The target was the antitoxin Xre/MbcA/ParS-like toxin-binding domain-containing protein from Alphaproteobacteria.

Target sequence: MDITARVLASIIGVSEATVSRMRRQEFLLERGTKPFELAVLFVRLFRSLDAIVGGDETIARAWLKNANTAFDGSPLEKILTITGLVDVIAYLDSRRALV

Starting minibinder sequence: SKMEIIAIVALQLLRQSNIPGLYDIFEKYEKAGKYEELLEILKEVRDILKEEGNPEYDLDIDILTLLIRYVEYKIEERKKKKQ

In silico complex, binder last:
Amino acid sequence: MDITARVLASIIGVSEATVSRMRRQEFLLERGTKPFELAVLFVRLFRSLDAIVGGDETIARAWLKNANTAFDGSPLEKILTITGLVDVIAYLDSRRALV
Amino acid sequence: SKMEIIAIVALQLLRQSNIPGLYDIFEKYEKAGKYEELLEILKEVRDILKEEGNPEYDLDIDILTLLIRYVEYKIEERKKKKQ
């Protein structure tokens, strides 16, 4: 399971059709809405992951997909819920600080 | 690709960011295929915000970092097509 338009839609709480409109610049997330705040967390997630893997897409993809003992499952499965998204961000931030 | 999905979100947030005019520059340069020039602009803006040390720019710095990765991906993608 990779990051796709369907996965993005699930993470930020919009339809896949809305993600398609966002891609075409035909829809703008509105400040103060839940999808906007979840988009902020999405950016923070991938920024923290990028800092750890140094831009290596293969390592980032493998990390997201593989089961991780810190999360009773894969990070990709965890980020589909708000609680899991926050937990994964916190984990990555703690690893980033140690490096 | 993952980079393209990430860019969708990052550009949404850039469009509404505290950095006036940068989204319009991004759109103009990307449409013109001027990725190397765009990369330099993004890096310069990020360096300026980092030097400010103001936590209100932390999200903006994160947005720019992901867009820099996206532009690097596009430059590399273009190089592979020329081979």
């Amino acid at each position: 399971m990779d990051i796709t338009a369907r996965v993005l839609a699930s993470i930020i709480g919009v339809s896949e059709a809305t993600v398609s409109r966002m891609r075409r610049q035909e829809f703008l997330l509105e400040r103060g809405t839940k999808p906007f705040e979840l988009a902020v967390l999405f950016v923070r997630l991938f920024r923290s992951l990028d800092a750890i893997v140094g831009g290596d897409e293969t390592i980032a993809r493998a990390w997201l997909k593989n089961a991780n003992t810190a999360f009773d499952g894969s990070p990709l499965e965890k980020i589909l819920t708000i609680t899991g998204l926050v937990d994964v961000i916190a984990y990555l931030d703690s690893r980033r600080a140690l490096v | 690709s993952k980079m393209e999905i990430i860019a969708i979100v990052a550009l949404q947030l850039l469009r509404q960011s505290n950095i006036p005019g940068l989204y319009d520059i991004f759109e103009k340069y990307e449409k013109a295929g001027k990725y190397e020039e765009l990369l330099e602009i993004l890096k310069e803006v990020r360096d300026i915000l980092k030097e400010e040390g103001n936590p209100e720019y932390d999200l903006d710095i994160d947005i720019l970092t992901l867009l820099i990765r996206y532009v690097e991906y596009k430059i590399e993608e273009r190089k592979k097509k020329k081979q």

All structures and outcomes here came from computation, not from measurement in an assay.

## Variant 1: E56D

E56D shortened Glu56, a residue in the binder's helix 4 with no lasting target contact. The mutation was predicted to be harmless but no improvement, so the starting design remained the baseline. Asp56 also stayed clear of the target, which probably explains why either acid served.

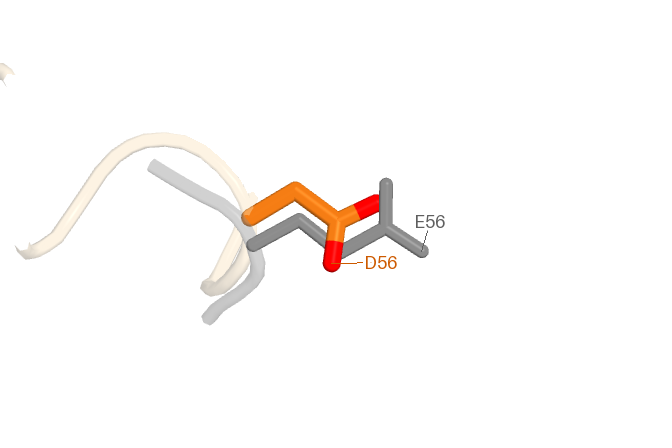
E56D, with the old side chain gray and the new one orange; target residues, otherwise blue, are too distant to appear. Each close-up shows one of several predicted models, with close polar atoms joined by dashes; some don't hold up in repeat predictions, and the text doesn't count them.

## Variant 2: Q16R

In helix 1, Q16R replaced a glutamine that touched target Leu28, Arg31 and Phe36 and hydrogen-bonded to the Leu29 backbone. Its predicted effect was neutral, and it was not kept. Arg16 reproduced all these contacts, plausibly because arginine also carries hydrogen-bond donors on a flexible stem.

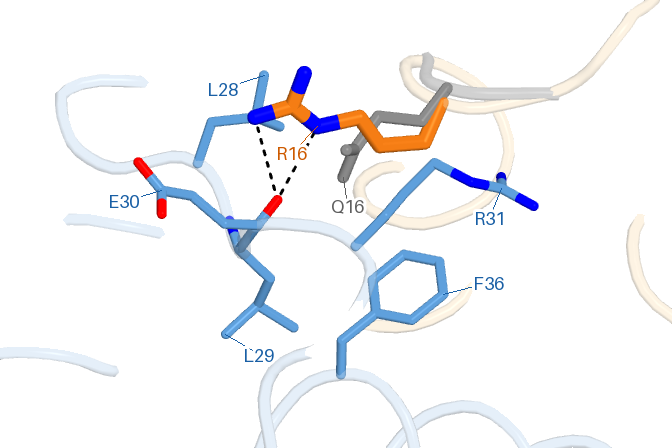
Q16R beside target Leu28, Leu29, Glu30, Arg31 and Phe36.

## Variant 3: D62Y

D62Y put an aromatic ring in helix 4, where Asp62 had formed a salt bridge with target Arg47. It was predicted to be very harmful. Tyr62 lay against target Val43, Phe46 and Arg47 and hydrogen-bonded to Asp50 and the Phe46 backbone. The salt bridge was gone, however, and binder Ile6 and Thr65 lost contact with target Phe42 and Arg47, respectively. The new interactions apparently could not repay those losses.

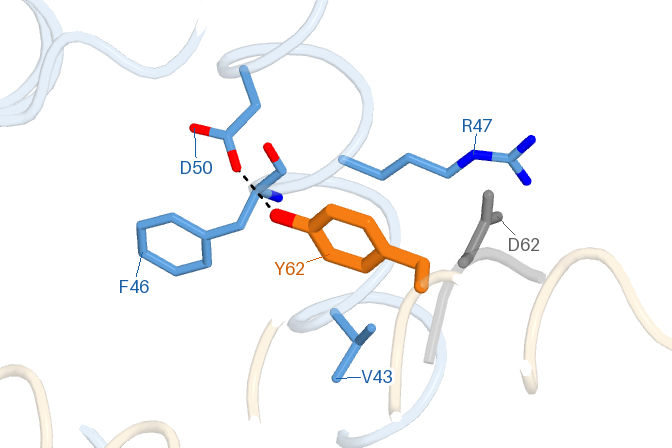
D62Y with target Val43, Phe46, Arg47 and Asp50.

## Variant 4: L13F and R69K

L13F enlarged a helix 1 leucine resting on target Phe36, Ala39, Val40 and Val43, while R69K replaced the helix 4 arginine paired with target Asp50. Together they were predicted to be harmful. Phe13 kept the same neighbours and Lys69 kept the salt bridge, but binder Gln16 lost its contact with target Phe36. The larger ring may have crowded this patch, although neither mutation was tested alone.

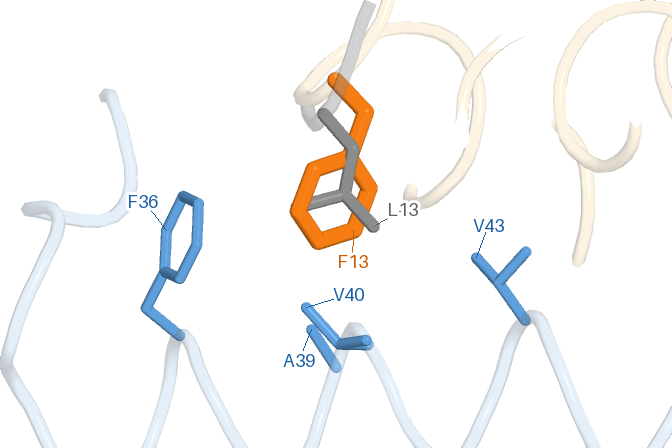
L13F against target Phe36, Ala39, Val40 and Val43.

## Variant 5: V9G

V9G removed the helix 1 side chain nestled among target Leu8, Ala39 and Phe42. The predicted effect was severely harmful. Gly9 only grazed target Leu8 and Val43, so the mutation probably left a hollow in the hydrophobic interface. Glycine's flexibility may also have weakened the helix.

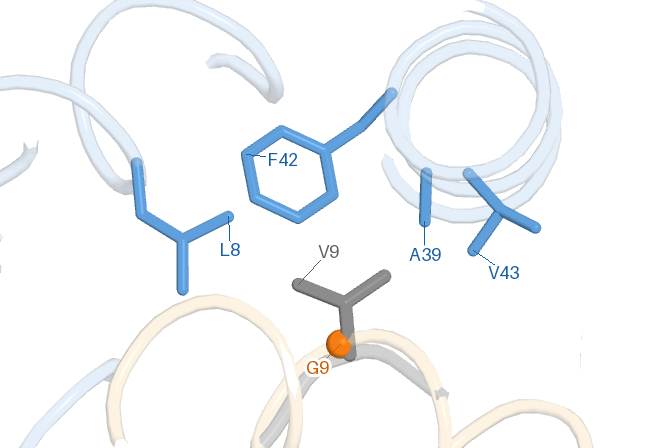
V9G among target Leu8, Ala39, Phe42 and Val43.

## Variant 6: I19V and D62Q

I19V trimmed a binder loop residue with no stable target contact, and D62Q neutralized the partner of target Arg47. The pair was predicted to be very harmful. Val19 stayed off the target, while Gln62 touched Arg47 without a salt bridge. Taken with D62Y, this suggested that the negative charge mattered, though I19V could have contributed.

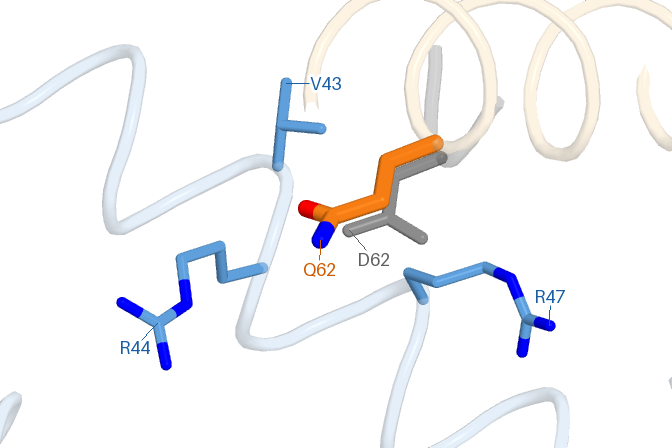
D62Q near target Val43, Arg44 and Arg47.

## Variant 7: I8W and Q16E

I8W enlarged a helix 1 residue lying against target Met22 and Arg23, and Q16E replaced the amide bonded to the target's Leu29 backbone. This combination was predicted to be strongly harmful. Trp8 kept both neighbours, but Glu16 lost the Leu29 bond, and binder Ile5 lost contact with target Ile3 and Leu8. A carboxylate cannot donate a hydrogen bond as glutamine and arginine can, which may have mattered, as may the bulk of tryptophan.

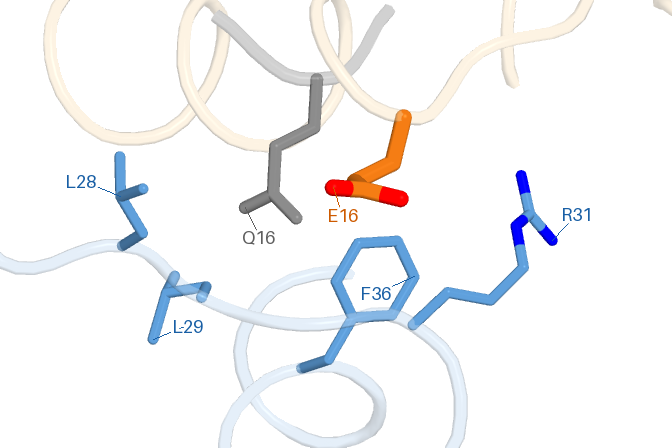
Q16E with target Leu28, Leu29, Arg31 and Phe36.

## Variant 8: Q12N

Q12N shortened a helix 1 amide that touched target Met22, Leu28 and Leu29 and hydrogen-bonded to the backbone of Phe27 and Leu29. It was predicted to be helpful and became the baseline. Asn12 preserved these interactions, binder Arg15 gained a hydrogen bond to the target's Gln25 backbone, and binder Lys2 left target Ile3. The shorter side chain may have let helix 1 settle more closely against this target loop.

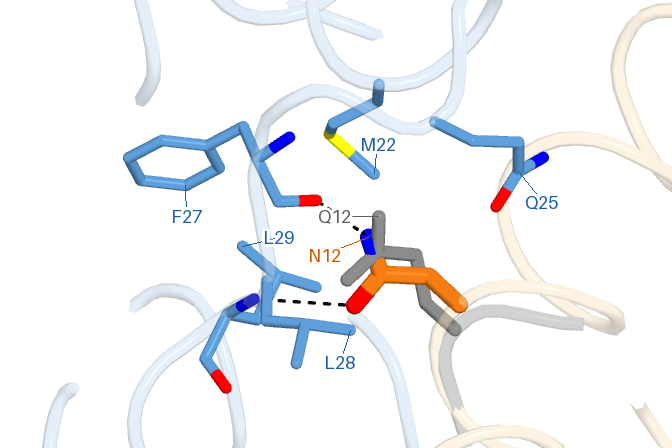
Q12N beside target Met22, Gln25, Phe27, Leu28 and Leu29.

## Variant 9: K2Y and R69Y

K2Y replaced a helix 1 lysine that now touched target Phe46 and paired with Glu57, and R69Y replaced the partner of target Asp50. The two were predicted to be harmful together. Tyr2 spread across target Phe46, Glu57, Ala60 and Arg61, and Tyr69 hydrogen-bonded to Asp50, but both salt bridges disappeared. Lost charge pairing was a plausible cause, though the cost could not be assigned to either position.

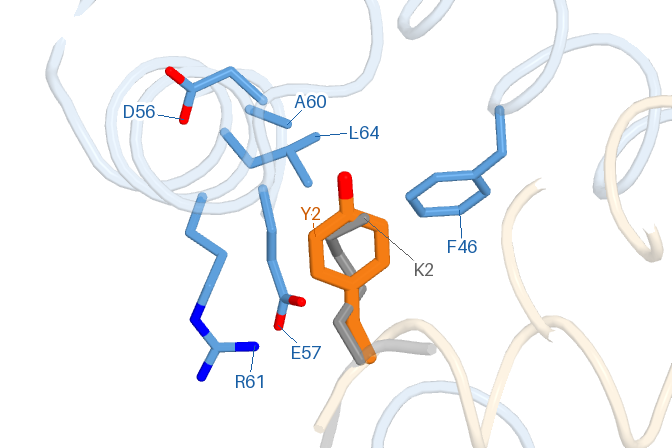
K2Y near target Phe46, Glu57, Ala60 and Arg61.

## Variant 10: V9Y and S17W

V9Y placed a large ring where valine had met target Leu8, Ala39 and Phe42, and S17W enlarged a binder loop serine that just brushed target Arg31. The variant was predicted to be very harmful. The binder could no longer be placed reliably, so no new contacts could be read. Tyrosine may have been too large for the valine's site, but Trp17 could also have interfered.

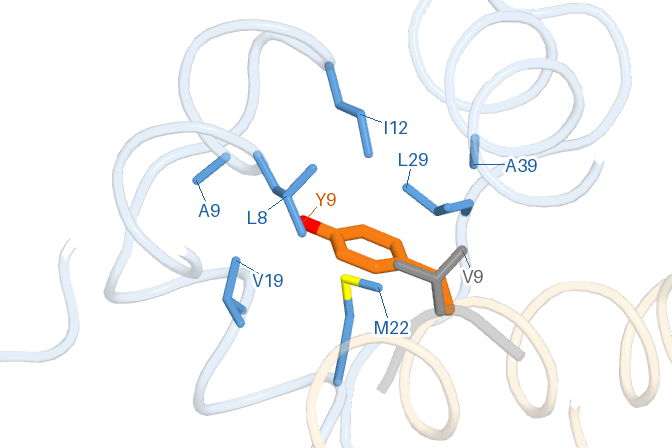
V9Y with target residues including Leu8, Met22, Leu29 and Ala39.

## Variant 11: Q16I

Q16I put a branched hydrocarbon in place of the glutamine that touched target Phe36 and bonded to the Leu29 backbone. It was predicted to be harmful. Ile16 contacted target Leu28 and Phe36 and kept its own backbone bond to Arg31, but lost the bond to Leu29. That bond had survived with arginine and vanished with glutamate, suggesting that this position needed a side-chain donor.

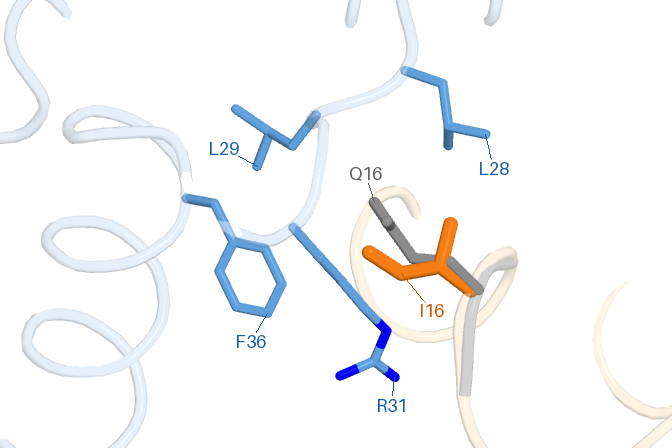
Q16I beside target Leu28, Leu29, Arg31 and Phe36.

## Variant 12: I5V and I6V

I5V and I6V each removed one carbon from helix 1, where Ile5 touched target Ile3, Thr4, Ala5 and Leu8, and Ile6 touched target Phe42 and Phe46. Their joint effect was predicted to be severely harmful. Val5 lost Ala5, Val6 kept both aromatic partners, and binder Arg69 lost target Gly55. Looser packing or valine's poorer helix propensity may have contributed, but the contacts did not fully explain so large an effect.

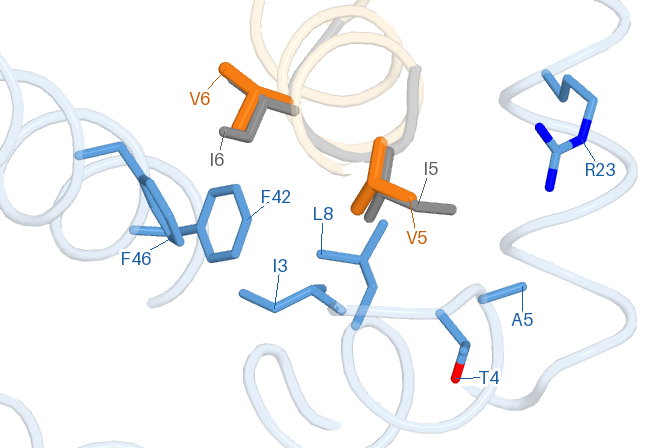
I5V and I6V with target Ile3, Thr4, Ala5, Leu8, Phe42 and Phe46.

## Variant 13: K2M and E76R

K2M replaced the lysine lying against target Phe46 and paired with Glu57, while E76R reversed the charge of a helix 4 residue with no persistent target contact. Predicted to be helpful, both joined Q12N in the baseline. Met2 fitted against target Ile3, Phe46, Glu57 and Arg61, Arg76 formed a salt bridge with Glu57, and binder Met3 also touched that glutamate. The mutations may have cooperated, with Arg76 taking over the charge pairing as Met2 added nonpolar contact, but neither was isolated.

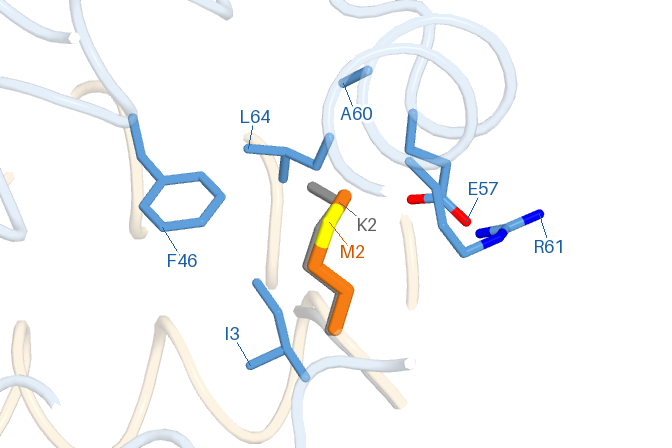
K2M among target Ile3, Phe46, Glu57 and Arg61.

## Variant 14: M2F and Y23T

M2F put a ring where methionine had met target Ile3, Phe46, Glu57 and Arg61, and Y23T shrank a helix 2 tyrosine touching target Gln25. The pair was predicted to be harmful. Phe2 kept its neighbours and reached target Leu64, but Thr23 lost Gln25, and binder Arg15 lost its bond to that residue's backbone. A looser hold on this loop, a poorer fit of the rigid ring, or both could have been responsible.

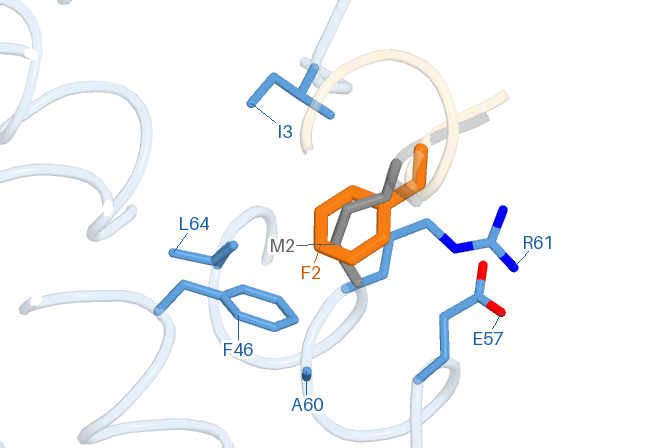
M2F with target Ile3, Phe46, Glu57, Arg61 and Leu64.

## Variant 15: M2P

M2P replaced the same methionine, which reached from target Ile3 to Phe46, Glu57 and Arg61. The prediction classed it as harmful. Pro2 retained only Arg61, and binder Ile8 lost contact with target Leu8. Proline's compact ring probably lacked the reach to cover this patch.

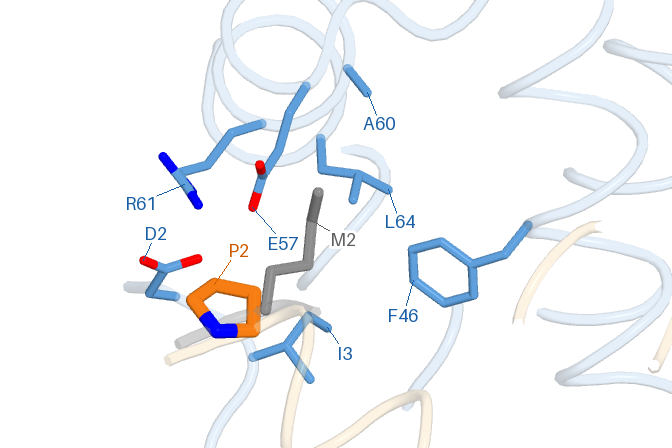
M2P near target Ile3, Phe46, Glu57 and Arg61.

## Variant 16: Q16R and Y57R

Q16R again replaced the glutamine contacting target Leu29, Arg31 and Phe36, now alongside Y57R at a helix 4 position off the interface. They were predicted to be harmless, with no clear gain, and the baseline stood. Arg16 kept its hydrogen bonds, touched target Leu28 and added a salt bridge to Glu30, while Arg57 found no partner. The added charge pair may have been too exposed to water to contribute much.

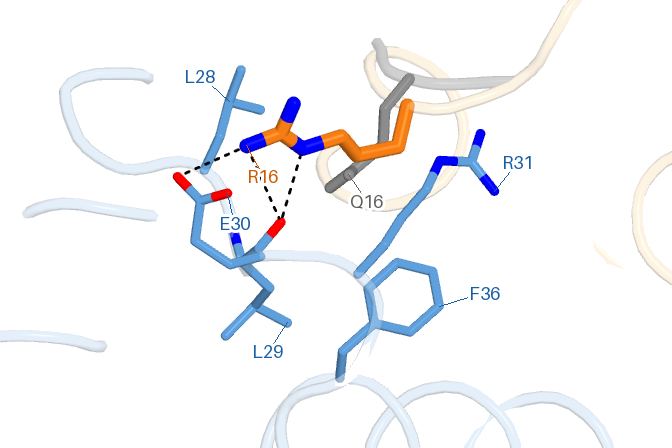
Q16R with target Leu28, Leu29, Glu30, Arg31 and Phe36.

## Variant 17: K82Q

K82Q removed a charge near the end of helix 4, where Lys82 made no regular target contact. It was predicted to be neutral and was not carried forward. Gln82 also stayed off the target, which likely accounted for the lack of effect.

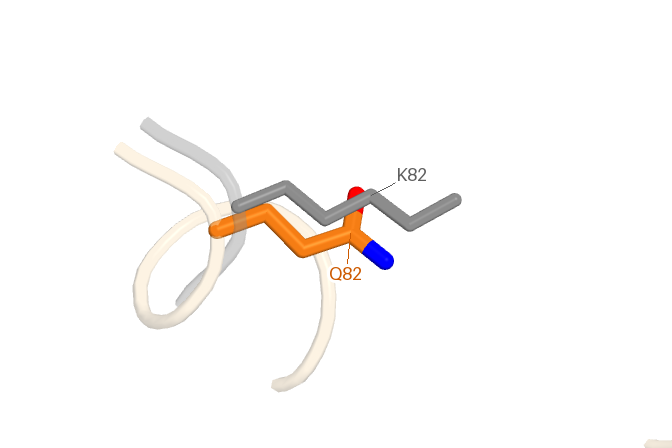
K82Q, with no target residue near enough to be shown.

## Variant 18: I6T and V9E

I6T and V9E made two helix 1 residues polar: Ile6 had rested on target Phe42 and Phe46, and Val9 on target Leu8, Ala39 and Phe42. The combination was predicted to be very harmful, and no dependable binding arrangement emerged. Burying a hydroxyl and a charge against this nonpolar surface was probably costly, though their separate effects were unknown.

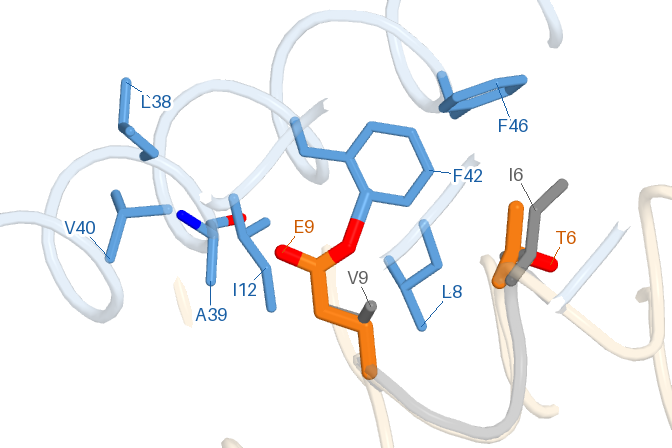
I6T and V9E with target residues including Leu8, Ala39, Phe42 and Phe46.

## Variant 19: V9Y and N12L

V9Y again enlarged the valine facing target Leu8, Ala39 and Phe42, and N12L removed the amide bonded to the backbone of target Phe27 and Leu29. The predicted effect was strongly harmful, with the binder's placement too uncertain to interpret. Both variants containing Tyr9 behaved this way, hinting at crowding, although leucine's inability to make the amide's bonds may also have counted.

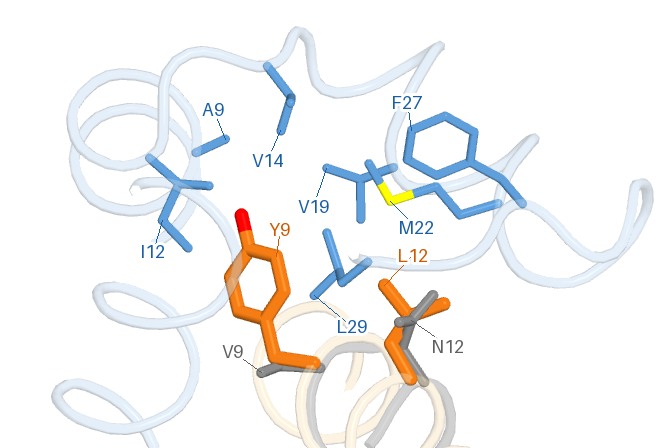
V9Y and N12L with target residues including Val19, Met22, Phe27 and Leu29.

## Final design and lessons

The best design carried K2M, Q12N and E76R. It was predicted to be far better than the start, with a confidently modelled interface.

Final sequence: SMMEIIAIVALNLLRQSNIPGLYDIFEKYEKAGKYEELLEILKEVRDILKEEGNPEYDLDIDILTLLIRYVEYKIRERKKKKQ

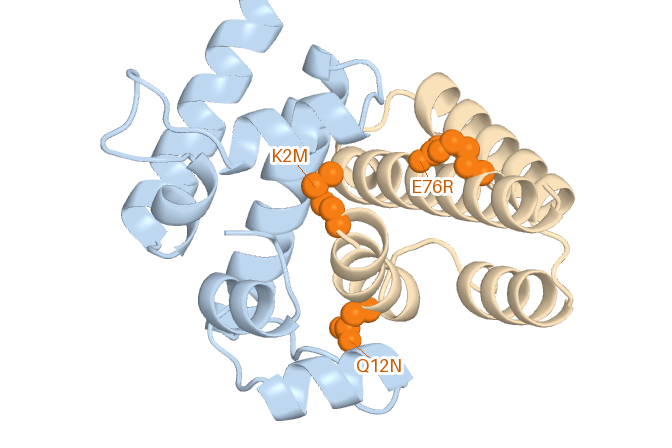
The final complex, with the target pale blue, the binder pale orange and the mutated side chains as orange spheres.

The predictions favored a closely fitted hydrophobic face on binder helix 1, with Ile5, Ile6, Val9 and Leu13 covering the target surface around Leu8, Phe36, Ala39, Phe42 and Phe46. Position 9 appeared to need a compact nonpolar side chain, since every variant with glycine, tyrosine or glutamate there fared far worse. Along the target loop from Gln25 to Arg31, they favored hydrogen bonds to the backbone, from a short amide at binder position 12 and from glutamine or arginine at 16, with Arg15 alongside.

On helix 4, the favored design matched charges: binder Asp62 with target Arg47, Arg69 with target Asp50, and Arg76 with target Glu57, the last arriving together with a long, flexible Met2. The predictions argued against shrinking or charging the hydrophobic face, removing the donor at position 16, or giving up the acid at position 62, even for a side chain that touched more of the target.